The target is the mycothiol-dependent maleylpyruvate isomerase metal-binding domain-containing protein from Actinomycetes.

Target: MNEIHTHLTVCAAEASRVARAVTAEQLGTPSVCADWTVRELANHLVLYSAHGLEHRALRTELPEETTKRDFTAEDDWAEAYAAQLDRALAAWEKPEAWEGEVDMVGSAMPATEIAAMLALELALHGWDLARSTGEEYGVPEETGAYLLGVVERYADMYRRYEGFAEPGAVSETSDPFTRALALSGREPGN

Starting binder, 63 residues: SVESLVAQHFGGMPFDERMVKKILKEVMEKADPDDDEEEIREIIREEKKQMFSEFGFDWDDDQ

Here is the predicted structure of the unmutated complex.
Amino acid sequence: MNEIHTHLTVCAAEASRVARAVTAEQLGTPSVCADWTVRELANHLVLYSAHGLEHRALRTELPEETTKRDFTAEDDWAEAYAAQLDRALAAWEKPEAWEGEVDMVGSAMPATEIAAMLALELALHGWDLARSTGEEYGVPEETGAYLLGVVERYADMYRRYEGFAEPGAVSETSDPFTRALALSGREPGN
Amino acid sequence: SVESLVAQHFGGMPFDERMVKKILKEVMEKADPDDDEEEIREIIREEKKQMFSEFGFDWDDDQ
Repeated sequence: MNEIHTHLTVCAAEASRVARAVTAEQLGTPSVCADWTVRELANHLVLYSAHGLEHRALRTELPEETTKRDFTAEDDWAEAYAAQLDRALAAWEKPEAWEGEVDMVGSAMPATEIAAMLALELALHGWDLARSTGEEYGVPEETGAYLLGVVERYADMYRRYEGFAEPGAVSETSDPFTRALALSGREPGN
Repeated sequence: SVESLVAQHFGGMPFDERMVKKILKEVMEKADPDDDEEEIREIIREEKKQMFSEFGFDWDDDQ
């Protein structure tokens, strides 16, 4: 099954495009994520949506030194991000990456559930980065519908732990990705 | 410490710091000052179970 891989690929391309548009001056400015500058948002995005995504396919741990890196310290960090996304997507091309469960220290999650959570990481924070830097963000309707379904599945859990804010207002006729953003507590019209 | 045990059990999840801090608060509110390390690990395991309770994952308690 490569449907999720297709959606990950679409979202990775959009996140890469957005990352390449970020200027050095913007990195120090506030992001739409209240707790983060654009630099902190970008570092979180690179770490989990690319490095974390790869390591989950490989069933390996994120190295401690990787979790501490300032990826944005290099002028070409966005190109490095794109390359890391390519490696992550290549790892998920293997059928065994999708099979079974990922060990989560005392528990196990199906690989498809971890991949779905990482799709949210990639797409929602990809949108946050675009919004913070004046870029457009968009995905095809079918990718938006997939992401909406994932947000619906996880929203109560994220909200319980304050990862999502209260849902925003949105028209029932809005495209699925706009509805996903609103359900995650984001404000797509702002 | 409770902080390090929480980090050990949730560090691989793509959770931002706000979520991790909330999880830590939940665990610390349930912990007794006299709890030993294994009792804290049990509280963490129960919190993880509750976090994902609606998803039907195969949560094995043999940890």

Every structure here is computed, and so is every verdict on binding, which comes from how a structure prediction model rates each variant's interface; nothing was measured.

Let's talk about leucine in place of Gln8, aspartate in place of Glu26 and phenylalanine in place of Trp59. Together they hurt predicted binding to the target. Residue 8, on the binder's first helix, grazes the target's Val105 before and after; residue 26, on helix 2, does the same with Tyr161; and residue 59, in the C-terminal loop, stays against Ser107. The mutated positions therefore don't explain the drop. Elsewhere the binder's Pro14 leaves Tyr48, Arg18 leaves Glu162 and Lys48 loses a hydrogen bond to Ser107, which may be part of it. The working design stays as it was.

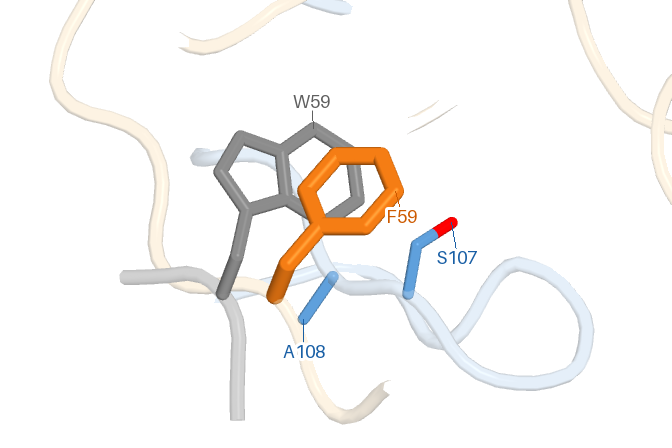
Phenylalanine in place of Trp59, with the old side chain in gray, the new one in orange and the target's Ser107 and Ala108 in blue. Throughout, dashed lines are the polar contacts of just the one model drawn; the discussion ignores those that don't recur across predictions.

According to the prediction, the mutant with valine in place of Glu26, tyrosine in place of Phe52 and lysine in place of Gln63 binds the target worse than the working design. In the working design, Phe52 on helix 3 sits among the target's Met109, Met117, Tyr154 and Met157, while Glu26 only brushes Tyr161 and Gln63 has no lasting contact. The mutant's placement on the target is too uncertain to read new contacts from, so the cause stays open. None of the three is kept.

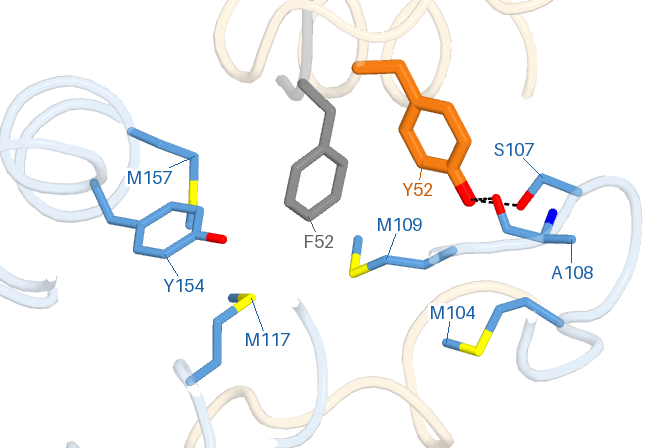
Tyrosine in place of Phe52, with the target's Met104, Ser107, Ala108, Met109, Met117, Tyr154 and Met157.

Alanine in place of Gly12, aspartate in place of Glu26 and histidine in place of Phe55, on the target: probable impairment. Ala12, in the loop after helix 1, keeps its backbone hydrogen bond to Arg56 and adds contact with Met104. Asp26 still only brushes Tyr161. On helix 3, Phe55 lies against Arg153 and Tyr154, whereas His55 touches Tyr154 and Met157. Histidine is more polar than phenylalanine, which may suit these neighbors less, though the three mutations aren't separated. All are dropped.

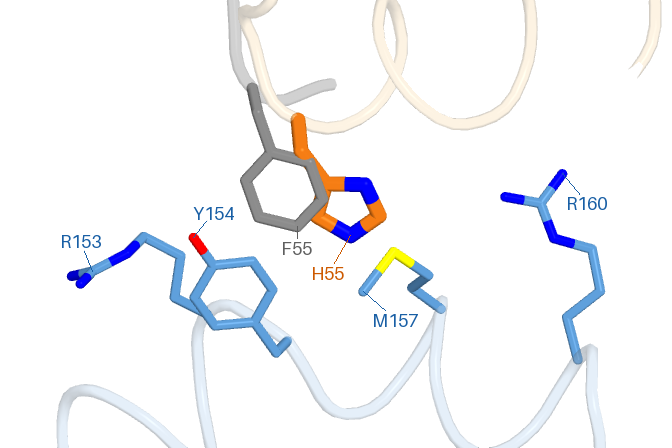
Histidine in place of Phe55, with the target's Arg153, Tyr154, Met157 and Arg160.

With tyrosine in place of His9, leucine in place of Glu54 and methionine in place of Phe55, the target is predicted to be engaged better than by the working design. Tyr9, on helix 1, keeps the histidine's contact with Val105. On helix 3, Glu54 sits near the target's Asp156, negative beside negative; Leu54 rests on Met157 and Arg160 instead. Met55 gives up Arg153 but keeps Tyr154 and adds Met109 and Met157. Removing the charge clash is a likely contributor, though no single mutation can be credited. All three join the working design.

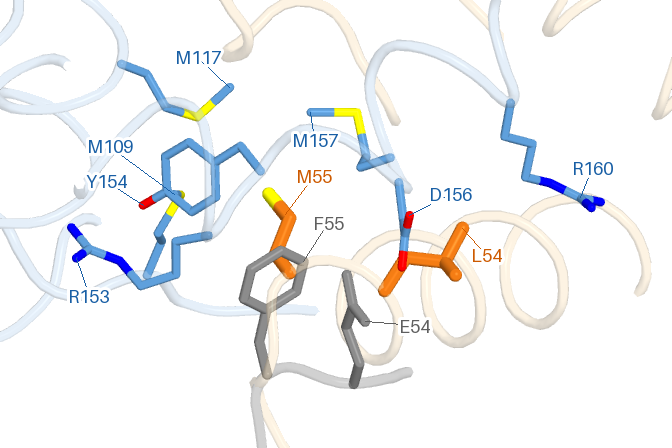
Methionine in place of Phe55 and leucine in place of Glu54, the old binder laid onto the new pose, with the target's Met109, Met117, Arg153, Tyr154, Asp156, Met157 and Arg160.

With glutamine in place of Gly12 and leucine in place of Asp62, the predicted affinity of the binder for the target rises. Gln12 keeps the glycine's backbone hydrogen bond to Arg56, and its new side chain reaches Glu61 and Leu62, with a hydrogen bond to the backbone of Leu62. Residue 62, near the binder's C-terminus, has no lasting contact either way. The likeliest reason is that glycine had no side chain to offer here, but the pair was tried together. Both are carried forward.

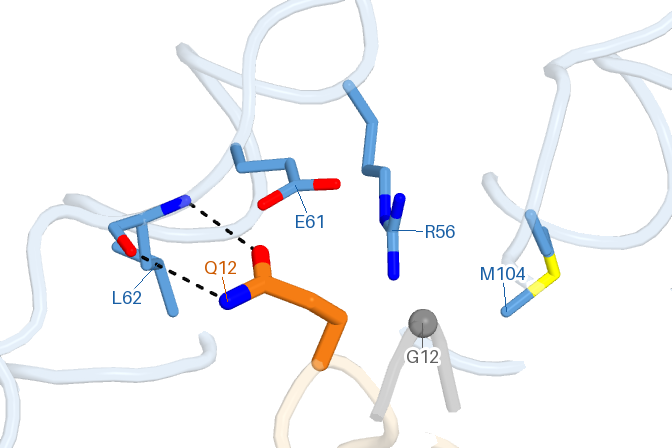
Glutamine in place of Gly12, with the target's Arg56, Glu61, Leu62 and Met104.

The effect of leucine in place of Lys22 on predicted binding, judged against the working design, is neutral. On helix 2, Lys22 touches Tyr161 and Glu162 and forms a salt bridge with Glu162, but it also lies near the positively charged Arg160. Leu22 keeps both contacts without the charge. Losing an attraction and a repulsion together may roughly cancel. The working design keeps its lysine.

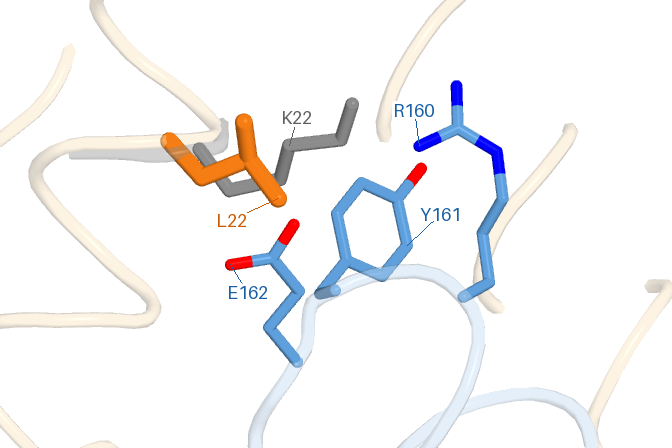
Leucine in place of Lys22, with the target's Arg160, Tyr161 and Glu162.

Let's talk about methionine in place of Lys22 together with lysine in place of Leu54. The pair hurts predicted binding to the target. Met22 still touches Tyr161 and Glu162, much as leucine did. Lys54 still touches Met157 and Arg160, but now sets a positive charge beside Arg160. That repulsion is the more plausible cause, since losing the charge at 22 was tolerated before, though this mutant doesn't prove it. Neither mutation is kept.

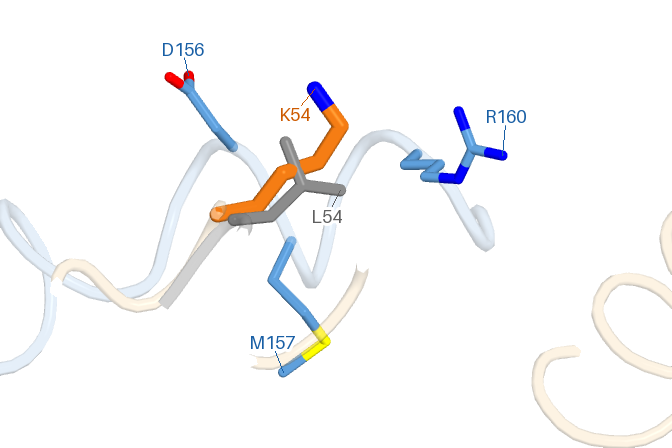
Lysine in place of Leu54, with the target's Asp156, Met157 and Arg160.

According to the prediction, the mutant with isoleucine in place of Phe15, threonine in place of Asp16 and proline in place of Asp61 binds the target worse than the working design. Phe15, in the loop before helix 2, rests on Met157; Ile15 only skims Met117 and Met157. Asp16 contacts Trp36, while Thr16 here drifts to a light touch on His44 and Glu121. Pro61 gains Ser107. The smaller, non-aromatic side chain at 15 may fill its site less well, but the three came together. The working design is unchanged.

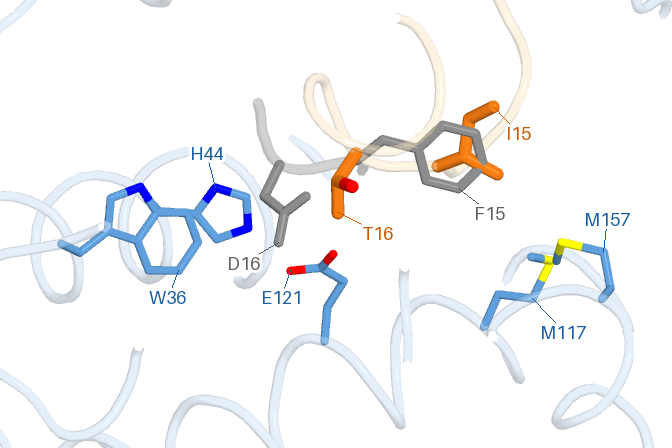
Isoleucine in place of Phe15 and threonine in place of Asp16, with the target's Trp36, His44, Met117, Glu121 and Met157.

Tyrosine in place of Lys22, asparagine in place of Met51 and glycine in place of Phe57, on the target: probable impairment, and a large one. In the working design, Met51 on helix 3 sits against Met157 and Tyr161, and Phe57, just past that helix, against Met109, Pro110 and Glu113. The mutant has no reliable placement, so its own contacts can't be described. A fair inference is that swapping one nonpolar side chain for a polar one and deleting another costs too much. None is kept.

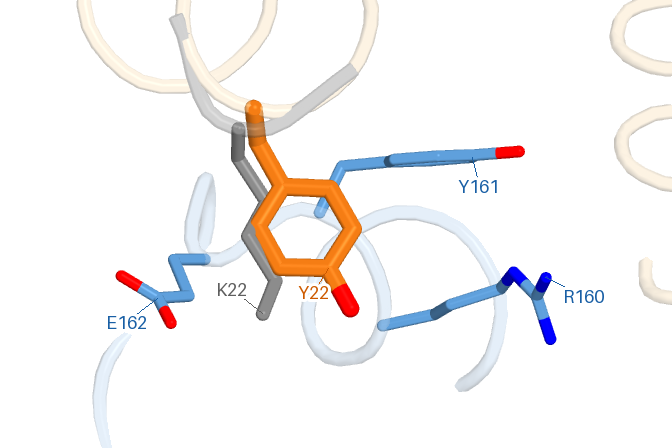
Tyrosine in place of Lys22, with the target's Arg160, Tyr161 and Glu162.

With phenylalanine in place of Met13, methionine in place of Phe15 and aspartate in place of Glu47, the target is predicted to be engaged worse than by the working design. Phe13, in the loop, keeps Met104 and Met117 and adds Met109. Met15 leaves Met157 for a faint touch on His44 and Tyr48. On helix 3, Glu47 has a salt bridge with Arg160 and a hydrogen bond to Tyr161; Asp47 keeps only a hydrogen bond from its backbone to Tyr161. The losses at 15 and 47 probably outweigh the gain at 13, in shares unknown. All three are dropped.

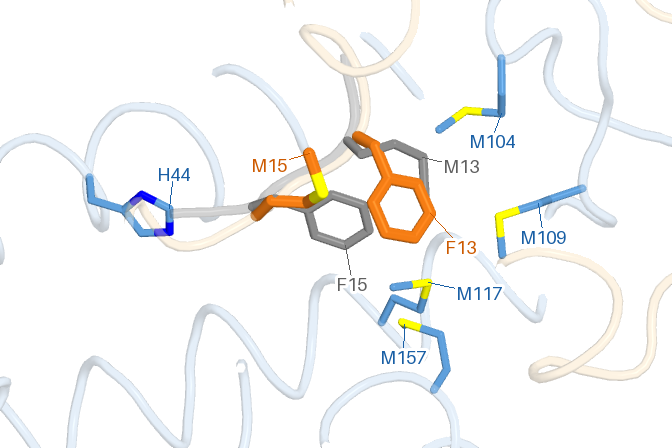
Phenylalanine in place of Met13 and methionine in place of Phe15, with the target's His44, Met104, Met109, Met117 and Met157.

With isoleucine in place of Phe57, the predicted affinity of the binder for the target rises. This mutation is alone, so the credit is its own. Ile57 keeps the phenylalanine's contacts with Met109 and Glu113 but gives up Pro110, and the binder's Gly11 loses a backbone hydrogen bond to Tyr48. The contacts, fewer if anything, don't explain the gain; a smaller nonpolar side chain may simply fit better. Ile57 enters the working design.

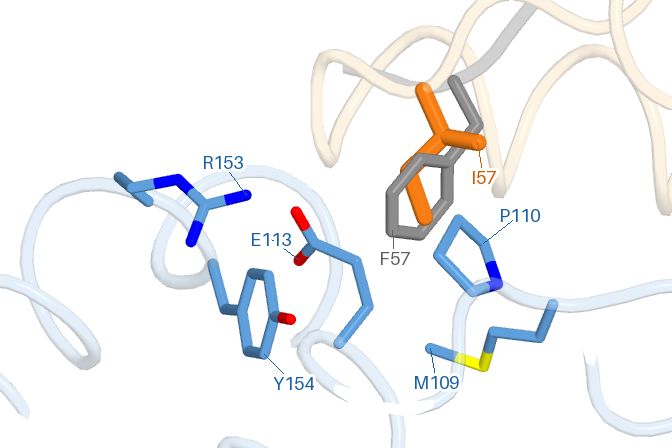
Isoleucine in place of Phe57, with the target's Met109, Pro110, Glu113, Arg153 and Tyr154.

The effect of threonine in place of Asp16, tyrosine in place of Phe52 and lysine in place of Asp60 on predicted binding, judged against the working design, is an improvement. Thr16 keeps the contact with Trp36. Phe52 had been touching Ser107; Tyr52 adds Ala108 and Met109, plus a hydrogen bond to the backbone of Ala108. Asp60, in the C-terminal loop, had no lasting contact, whereas Lys60 forms a salt bridge with Glu101. Opposite charges meeting there are a likely help, but the credit is shared. All three are carried forward, including the tyrosine that appeared earlier in a weaker mutant with different companions.

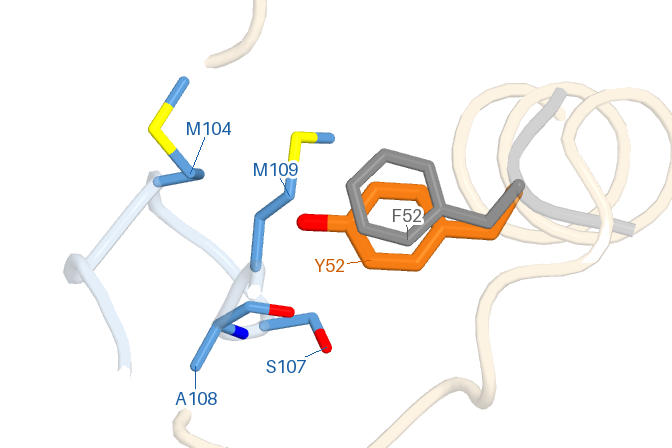
Tyrosine in place of Phe52, with the target's Met104, Ser107, Ala108 and Met109.

Let's talk about aspartate in place of Glu47 and glutamine in place of Asp61. The pair doesn't change predicted binding to the target. Glu47 has its salt bridge with Arg160 and hydrogen bonds to Tyr161; the shorter Asp47 merely grazes Tyr161. Residue 61 stays on the fringe, near Gly106 and now Ser107. The binder's Glu26 also pairs with Arg160 in the working design, which may soften the loss. Neither mutation is adopted.

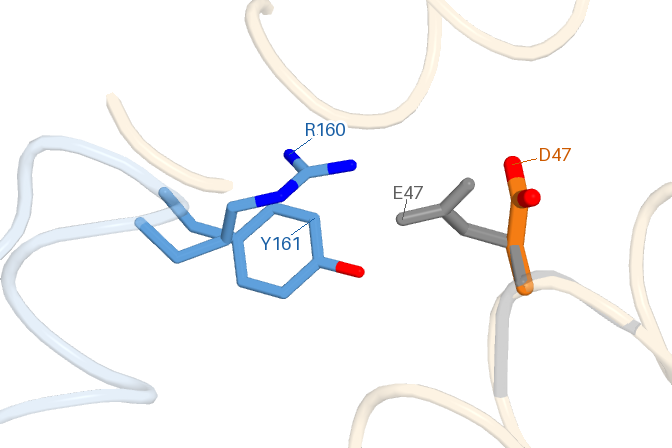
Aspartate in place of Glu47, with the target's Arg160 and Tyr161.

According to the prediction, the mutant with threonine in place of Glu26 binds the target no differently from the working design. Glu26 forms a salt bridge with Arg160, and Thr26 only skims it. Meanwhile the binder's Lys22 regains its salt bridge with Glu162. With Glu47 still paired to Arg160, one acid there may be enough. The glutamate stays.

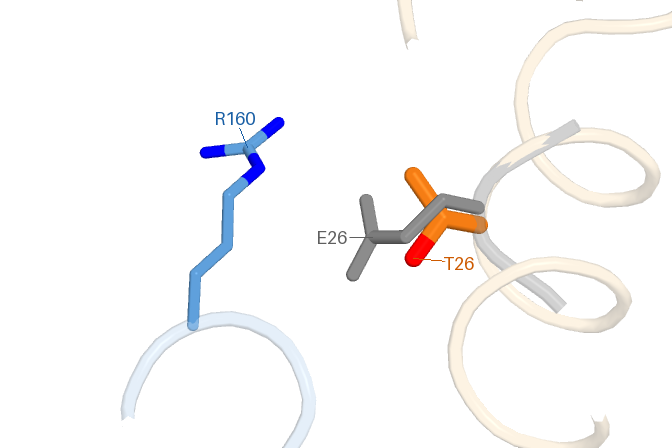
Threonine in place of Glu26, with the target's Arg160.

Lysine in place of Tyr9, on the target: probable wash. Tyr9 lies against Val105, while Lys9 makes only light contact with Val105 and Met104. Nearby, the binder's Gln12 trades its backbone hydrogen bond to Arg56 for one from its side chain. The aromatic ring at 9 therefore seems to add little by itself. The working design keeps Tyr9.

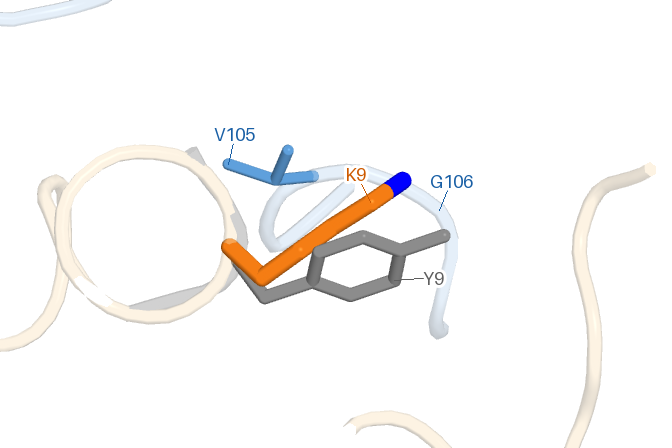
Lysine in place of Tyr9, with the target's Val105 and Gly106.

With asparagine in place of Met13, leucine in place of Lys48 and glutamate in place of Asp61, the target is predicted to be engaged far worse than by the working design. Met13 touches Met104 and Met117; Asn13 swaps both for a hydrogen bond to Arg56. Lys48, on helix 3, hydrogen-bonds to the backbone of Met104 and Val105, which leucine cannot do. Residue 61 barely changes. Losing nonpolar contact at 13 and polar contact at 48 probably both matter, but they aren't separated. All three are rejected.

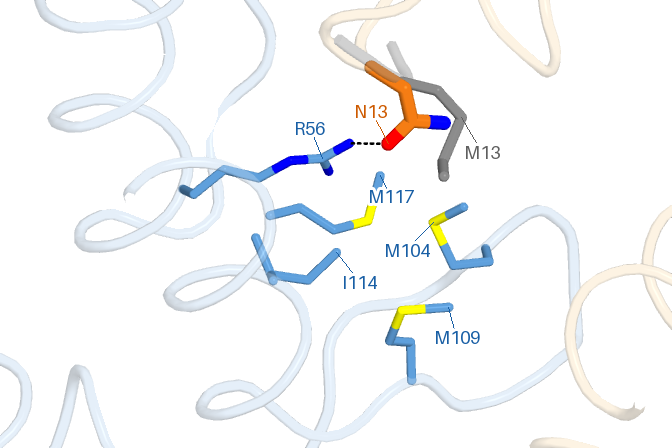
Asparagine in place of Met13, with the target's Arg56, Met104, Met109, Ile114 and Met117.

With leucine in place of Tyr9, methionine in place of Gln12 and asparagine in place of Phe15, the predicted affinity of the binder for the target falls far. Leu9 keeps Val105. Met12 loses the hydrogen bonds to Arg56 and Leu62 and only brushes Tyr48 and Arg56. Asn15 leaves Met117 and Met157 for a faint touch on His125. A small polar side chain is a poor replacement for an aromatic one beside two methionines, so 15 is a likely culprit, with 12 perhaps adding to it. None is kept.

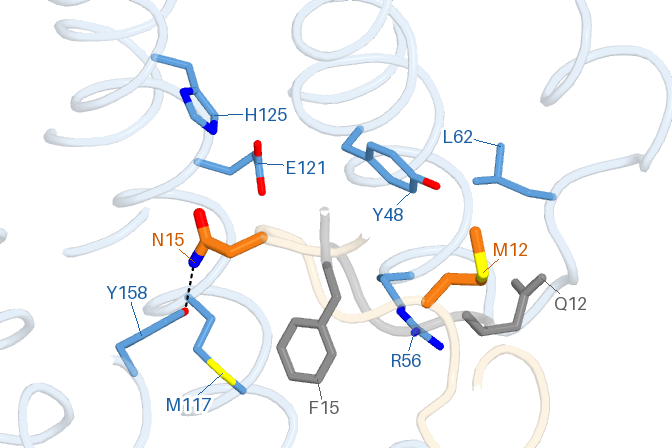
Methionine in place of Gln12 and asparagine in place of Phe15, with the target's Tyr48, Arg56, Leu62, Met117, Glu121, His125 and Tyr158.

That leaves the mutant that brought in Thr16, Tyr52 and Lys60 as the overall best, predicted to bind far better than the starting design. It also carries Tyr9, Gln12, Leu54, Met55, Ile57 and Leu62.

Final design: SVESLVAQYFGQMPFTERMVKKILKEVMEKADPDDDEEEIREIIREEKKQMYSLMGIDWKDLQ

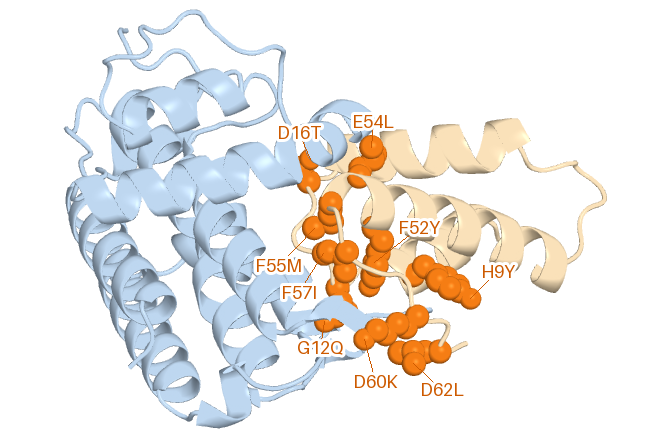
The whole final complex, target in pale blue and binder in pale orange, with the side chains that differ from the start as orange spheres.

So what does this target want from a binder? The predictions favor nonpolar side chains facing its methionine-rich surface. Phe15 looks like the center of that: isoleucine, methionine and asparagine all came with weaker predictions, though always in company. Methionine suits 13, where asparagine came with a large loss, and 51 probably wants to stay nonpolar too. At 57 the evidence is cleanest, because isoleucine beat phenylalanine on its own; glycine there was part of a mutant that failed badly.

Around that core, polar groups need partners. Lys48 holds the backbone of Met104 and Val105, Gln12 reaches Glu61 and Leu62, and Tyr52 reaches the backbone of Ala108; that tyrosine's value seems to depend on its surroundings. Charge should complement the target: Lys60 faces Glu101, Arg18 faces Asp35 and Glu162, and Glu26 and Glu47 face Arg160. Those two acids look individually expendable, but losing both at once is untested. At 54, leucine is favored over glutamate near Asp156 and over lysine near Arg160, with the caveat that neither swap was made alone.

Positions 9 and 22 are more forgiving: lysine at 9 and leucine at 22 each changed nothing by themselves. What the predictions advise against is small or polar side chains against the methionines, like charges near Asp156 or Arg160, and giving up the hydrogen bonds of Lys48 or Gln12.